Shaping a minibinder against a phosphomevalonate dehydratase small subunit-like protein

A tryptophan stands out on the helical face of this target, a bacterial phosphomevalonate dehydratase small subunit-like domain-containing protein. The site around it includes a phenylalanine and several small nonpolar side chains, and extends to the backbone of a strand.

Target sequence: MSAVILTARHALGRVVEGLALVAHDGFSARYDLDRIAGVFSRPTHALAGQSYVDRILVLDTAKGGVATAWMLHEMQSRGVVPRAIVLNTVNPILAQGAAFGGVTLLAGFDVDVTAAVAHGATLRLDPARRTLEVLAAPG

Starting binder, 66 residues in three helices: GEEEKEEEIERIAKKFEKEEKREGKEFGMPEEMLKLLKRKRKLLVKIVAQFAHGVVEQSLLDELHQ

In silico complex, binder last:
């Protein structure tokens, strides 16, 4: 049985597995999240109301640079941090925050990753190989 | 080459310095966090540079978390 495997151009972090939250929308730690409750809080965000804690976020891009970085660090210190973030495109400055927050980060794909990965799928990310593997379909 | 990598790293470092200053003053970054970023700046610049070119080495992340 063939597995779906996507390759990122940029990667950091540890090997992780987890449930994917997928949306063709952005990531902004400042504006999209309630960083105390651990949920997407902005009403117009496609994932509004869902907990991002320990999830693999599969999104289009990320906003902000250094501000997002320190917010990821703060979220890690509180235990309300995503397990990983996967993006179509990224400003490399986000890597400092992903590193501080212990958040595996994959970015840069030849396809729209938010279309290729189903919301609720189980994924395995391997940064050393730059791979995203779909282990199971939603449900 | 090495010269192009060095130029990329310097470009990233300058951008990082500008964003640190702006974020610290304009967006209410906690002073404690700003001090931490300054203290680890060289390591963070290396991490960002490696990420920009591909995969960040685990040893660099391990060093950050010491």
């Amino acid at each position: 049985m063939s597995a779906v495997i996507l390759t990122a151009r940029h990667a950091l972090g540890r090997v992780v597995e987890g449930l994917a939250l997928v949306a063709h929308d952005g990531f902004s730690a400042r504006y999209d999240l309630d960083r105390i409750a651990g949920v997407f809080s902005r009403p117009t965000h496609a994932l509004a109301g869902q907990s991002y804690v320990d999830r693999i976020l599969v999104l289009d891009t990320a906003k902000g640079g250094v501000a997002t970085a320190w917010m990821l660090h703060e979220m890690q210190s509180r235990g309300v941090v995503p397990r990983a973030i996967v993006l179509n495109t990224v400003n490399p400055i986000l890597a400092q925050g992903a590193a501080f927050g212990g958040v595996t980060l994959l970015a840069g794909f030849d396809v729209d990753v938010t279309a290729a990965v189903a919301h609720g799928a189980t994924l395995r990310l391997d940064p050393a190989r730059r791979t995203l593997e779909v282990l199971a379909a939603p449900g | 080459g090495e010269e192009e990598k060095e130029e990329e790293i310097e470009r990233i470092a300058k951008k990082f310095e500008k964003e640190e200053k702006r974020e610290g003053k304009e967006f209410g970054m906690p002073e404690e966090m700003l001090k931490l970023l300054k203290r680890k700046r060289k390591l963070l610049v290396k991490i960002v540079a490696q990420f920009a070119h591909g995969v960040v080495e685990q040893s660099l992340l391990d060093e950050l978390h010491q």

All structures here are predicted, and every change in binding is computed from them rather than measured.

Round 1 makes E19I/A52L. The binder's Glu19 touches target Val66 and hydrogen bonds to its backbone, while Ala52 lies against target Pro92. Computed binding stays about level, and the start remains the running best. Ile19 trades Val66 for target Ile93, and Leu52 keeps a backbone bond to target His10 but leaves Pro92.

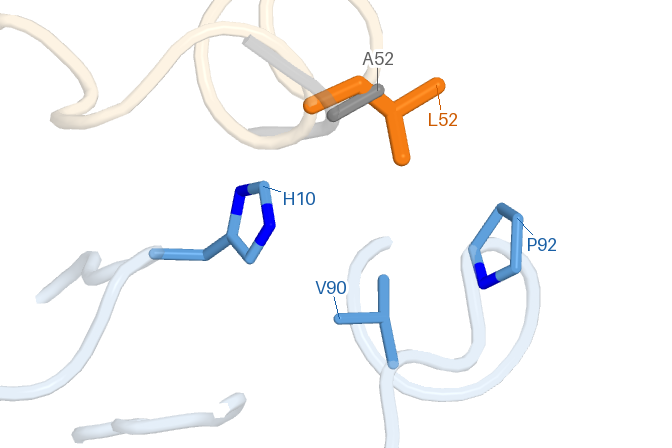
A52L near target His10, Val90 and Pro92, with the old side chain gray, the new one orange and target residues blue. The close-ups each come from a single predicted structure, whose polar contacts are dashed; only those that persist from model to model count as bonds in the text.

Round 2 tries G54Y/L64V. Gly54, in a binder loop, pairs its backbone with that of target Ala11, and Leu64 rests on target Ala99 and Phe100. The variant ranks far lower and is dropped. Its placement on the target is too uncertain to describe. The loop may need glycine's flexibility, or valine may be too short at position 64.

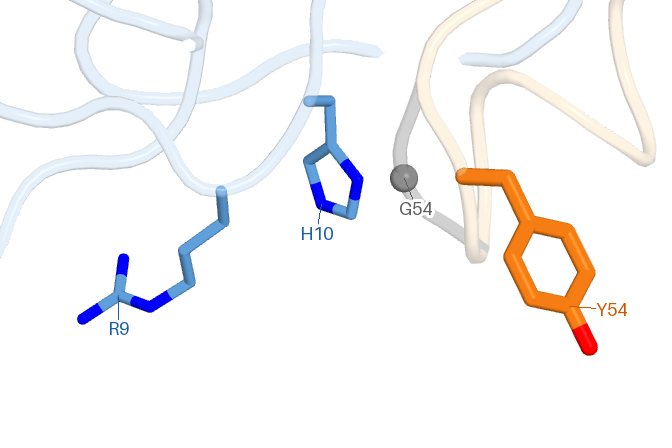
G54Y beside target Arg9 and His10.

In round 3, L37F/H53R replaces a leucine touching target Phe100 and a histidine with no lasting contact. The ranking hardly moves, so neither is kept. Phe37 adds target Ala69 and Trp70, but binder Glu23 loses its salt bridge to target Arg30, perhaps offsetting the extra packing.

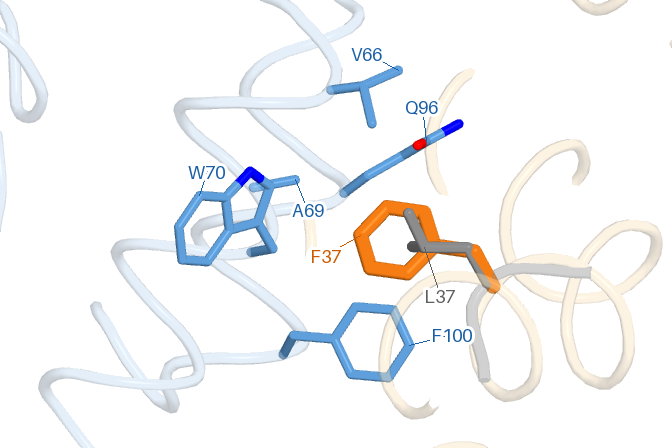
L37F among target Ala69, Trp70 and Phe100.

Round 4 introduces F51H/L61V. Binder Phe51 nestles among target His10, Ala11, Leu12, Val90, Pro92, Ala95 and Leu105, while Leu61 touches target Leu12, Gly13 and Ala99. Computed binding goes down, and the start stands. His51 gives up Val90 and Pro92, and Val61 retains only Ala99. Valine's shorter reach may matter, though this round cannot separate the mutations.

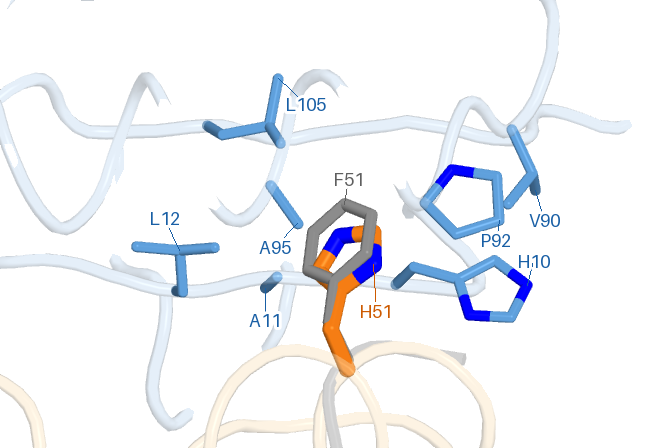
F51H among target His10, Leu12, Val90, Pro92 and Leu105.

Round 5 makes M33F/L64F. Binder Met33 lies against target Trp70, His73 and Phe100, and Leu64 against target Ala99 and Phe100. The pair is predicted to strengthen binding and becomes the running best. Both rings keep the old partners, and Phe33 adds target Ala69. Broad aromatic side chains plausibly suit this ring-rich patch, although neither can be credited alone.

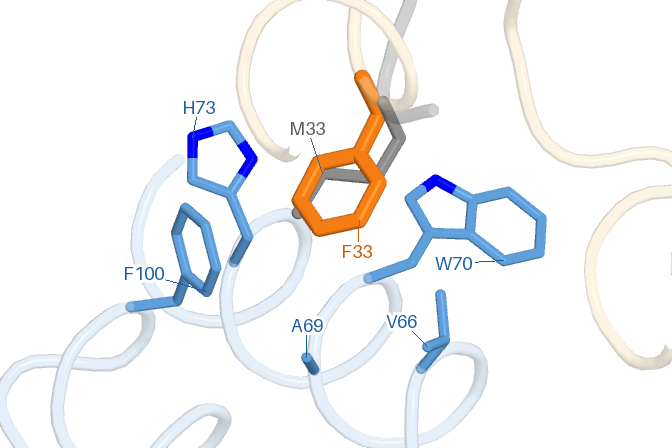
M33F with target Ala69, Trp70, His73 and Phe100.

Round 6 tests L61Q, at a leucine that now touches only target Leu12. The variant ranks about the same, and leucine stays. Gln61 hydrogen bonds to the backbone of target Gly13, which may compensate for the lost packing.

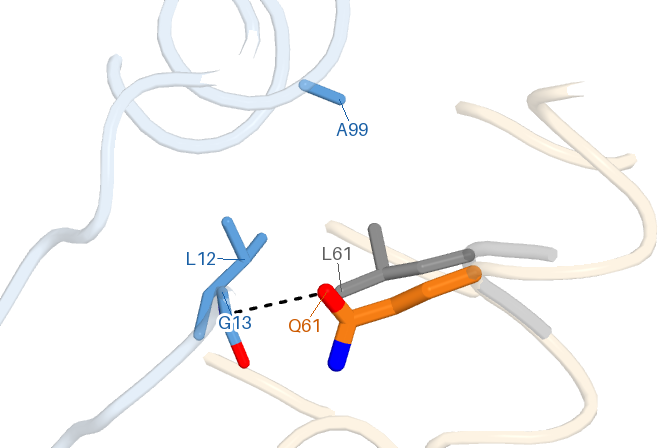
L61Q near target Leu12, Gly13 and Ala99.

Round 7 brings F16L/L44S. Binder Phe16 contacts target Ile93 and Gln96, and Leu44 contacts target Gln96 and Phe100. Computed binding goes up, and both mutations are carried forward. Leu16 keeps the same partners, Ser44 hydrogen bonds to Gln96, and binder Lys15 and Lys40 reach Ile93 and Phe100, respectively. Giving the glutamine's amide a polar partner may be part of the gain.

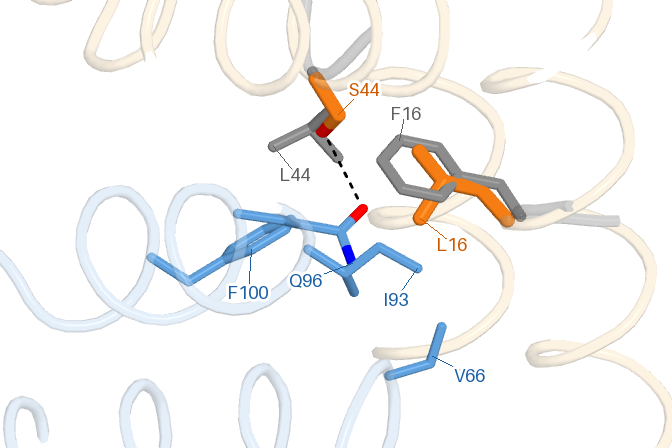
F16L/L44S with target Ile93, Gln96 and Phe100.

Round 8 tries L37F/V56I. Binder Leu37 now touches target Val66 and Phe100, while Val56 leans on target Leu12 and pairs backbones with target Ala11. This variant ranks lower and is set aside. Phe37 adds target Gln96, but Ile56 loses the backbone pairing, and binder Glu23 swaps its bonds to the target backbone for other contacts. Since L37F was tolerated in round 3, the disturbed loop is the likelier cause, though the background has changed.

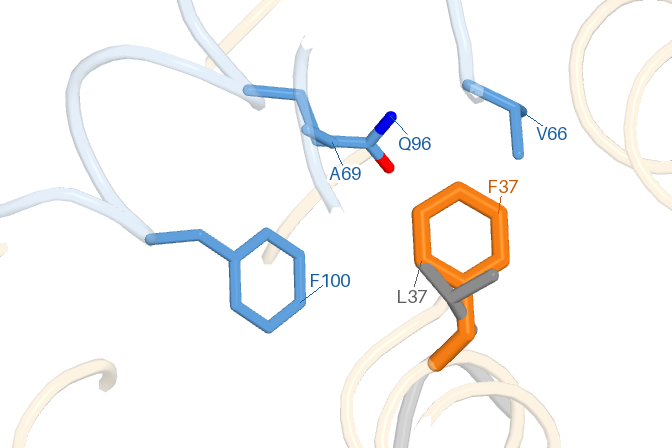
L37F near target Val66, Gln96 and Phe100.

In round 9, V48I/A49Y alters a valine resting on target Pro92 and Ile93 and an alanine without a regular partner. The design ranks higher and becomes the running best. Ile48 also reaches target Gln96, while Tyr49 makes no persistent contact. Isoleucine's extra carbon may fill the interface better, but the tyrosine could contribute indirectly.

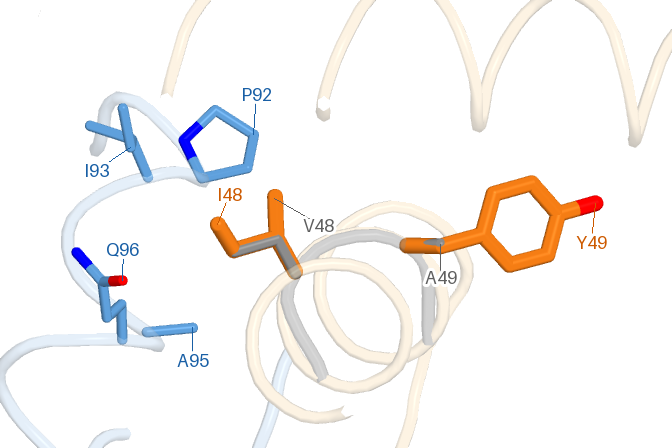
V48I/A49Y beside target Pro92, Ile93 and Gln96.

Round 10 makes L16E/F27Q. Binder Leu16 touches target Ile93, and Phe27 spreads across target Arg30, Ala67, Trp70 and Met71. The pair is predicted to weaken binding and is discarded. Gln27 makes only a hydrogen bond to Arg30, Glu16 sets a charge against nonpolar Ile93, and binder Ser44 loses its bond to target Gln96. Poorer hydrophobic coverage is a likely explanation.

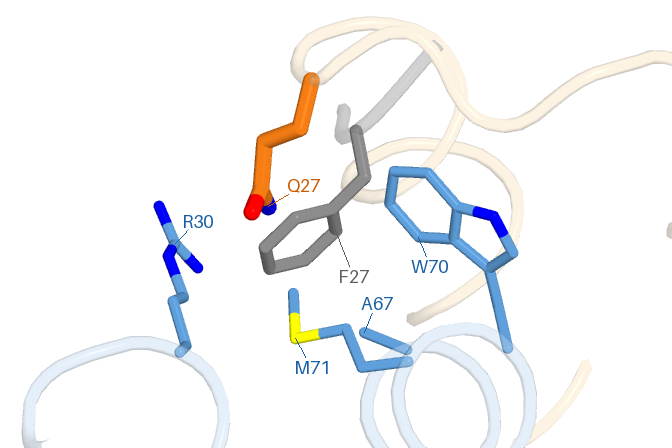
F27Q with target Arg30, Ala67, Trp70 and Met71.

Round 11 introduces E23M/L36F. Binder Glu23 hydrogen bonds to the backbone of target Val66 and Ala67, and Leu36 meets target His73 and Phe100. Computed binding falls, so the running best holds. Phe36 keeps the same partners, whereas Met23 merely rests against Val66 and Ala67. Methionine is a poor substitute for a carboxylate as a hydrogen bond acceptor, which may explain the loss.

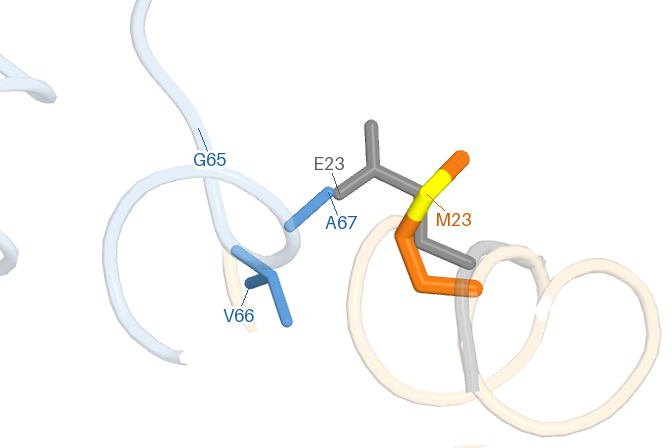
E23M beside target Gly65, Val66 and Ala67.

Round 12 tries E19Y/F51N. Binder Glu19 now only grazes target Gly65, Val66 and Ile93, while Phe51 occupies its pocket between target strand and helix. The ranking is essentially unchanged, and neither is adopted. Tyr19 settles on Gly65 and Val66. Asn51 keeps the backbone bond to target His10 but packs only against target Ala95. Either tyrosine compensates or the Phe51 ring matters less than its contacts suggest.

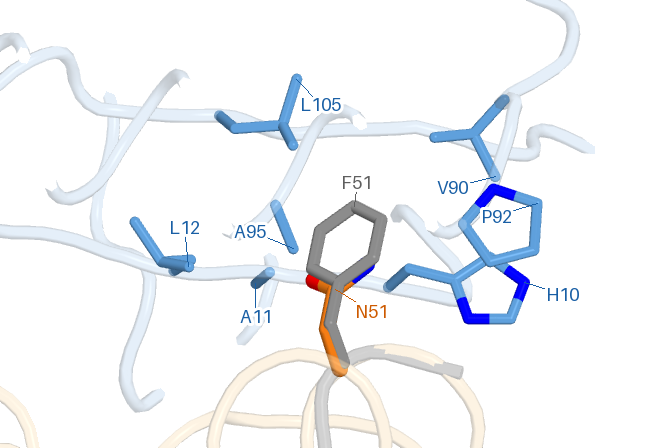
F51N among target His10, Val90, Pro92 and Ala95.

In round 13, K15M/M29F replaces a lysine touching target Ile93 and a methionine covering target Val66, Ala67 and Trp70. Computed binding barely shifts, leaving the running best in place. Both replacements keep the old partners, so they seem to offer nothing extra.

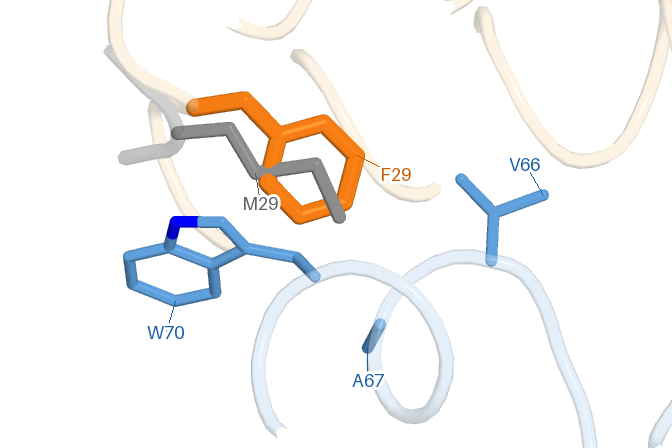
M29F with target Val66, Ala67 and Trp70.

Round 14 makes V45A, at a position in the binder's second helix with no stable target contact. The variant ranks higher and is carried forward. Ala45 has no such contact either, so the contacts do not explain the gain. Alanine's greater preference for helices is one possibility.

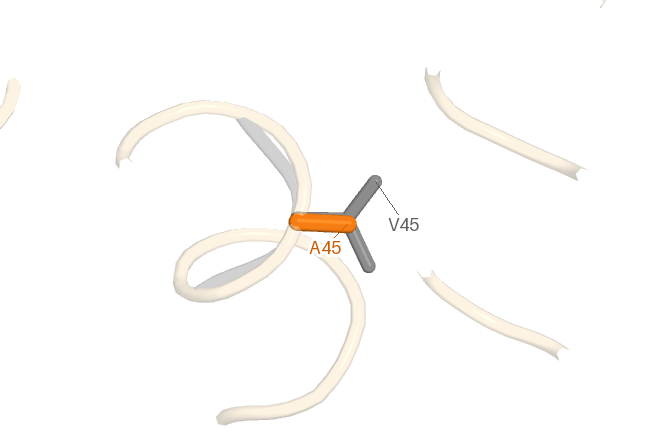
V45A, with no target residue close enough to draw.

Round 15 tests F51H alone, in the pocket that includes target Val90 and Pro92. It ranks about level, and phenylalanine stays. His51 again loses those two residues while keeping the backbone bond to target His10. This tolerance points toward L61V as the trouble in round 4, albeit in a different background.

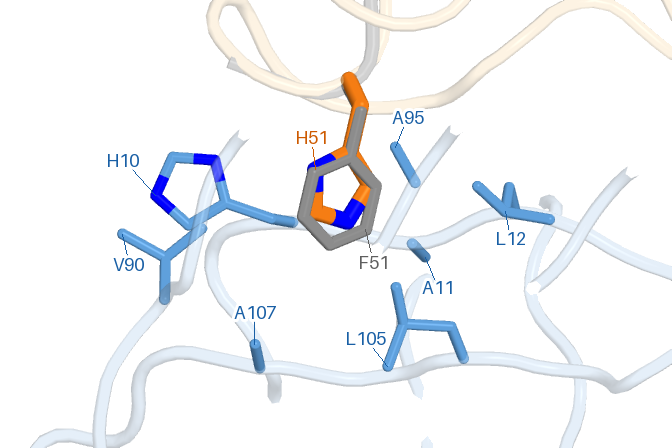
F51H among target His10, Leu12, Ala95 and Leu105.

Round 16 brings E19R/K40Q, at binder residues touching target Val66 and Phe100, respectively. Predicted binding is much the same, and the pair is not kept. Arg19 adds target Ile93 and Gln40 stays on Phe100, suggesting that neither contact depends on the original charge.

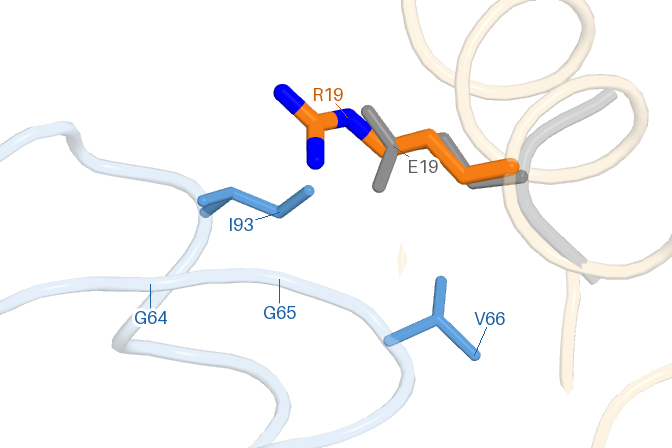
E19R near target Gly65, Val66 and Ile93.

The overall best is the round 14 design, carrying F16L/M33F/L44S/V45A/V48I/A49Y/L64F. It ranks far higher than the start, and its interface is predicted with confidence.

Final sequence: GEEEKEEEIERIAKKLEKEEKREGKEFGMPEEFLKLLKRKRKLSAKIIYQFAHGVVEQSLLDEFHQ

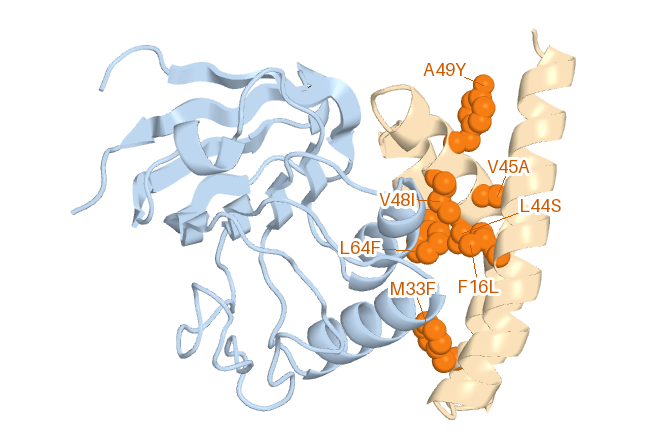
The final complex, with the target pale blue, the binder pale orange and side chains that differ from the start as orange spheres.

The predictions favor a binder that covers target Trp70 and Phe100 with nonpolar side chains: phenylalanines at binder positions 27, 33 and 64, supported by Met29, Leu36 and Leu37. Against target Pro92, Ile93 and Gln96, they favor aliphatic residues at 16 and 48 and a small hydrogen bonding one at 44, with alanine at 45 off the interface. Several of these preferences rest on paired mutations. The target's backbone is engaged by binder Glu23 at one end of the site and by the main chain of binder residues 51, 52, 54 and 56 at the other.

Binder positions 19 and 51 accept varied side chains, and 61 takes leucine or the similarly long glutamine. The changes to avoid, each seen only within a lower-ranking pair, are polar residues at 16 and 27, a nonpolar one at 23, valine at 61 or 64, and added bulk at loop positions 54 and 56.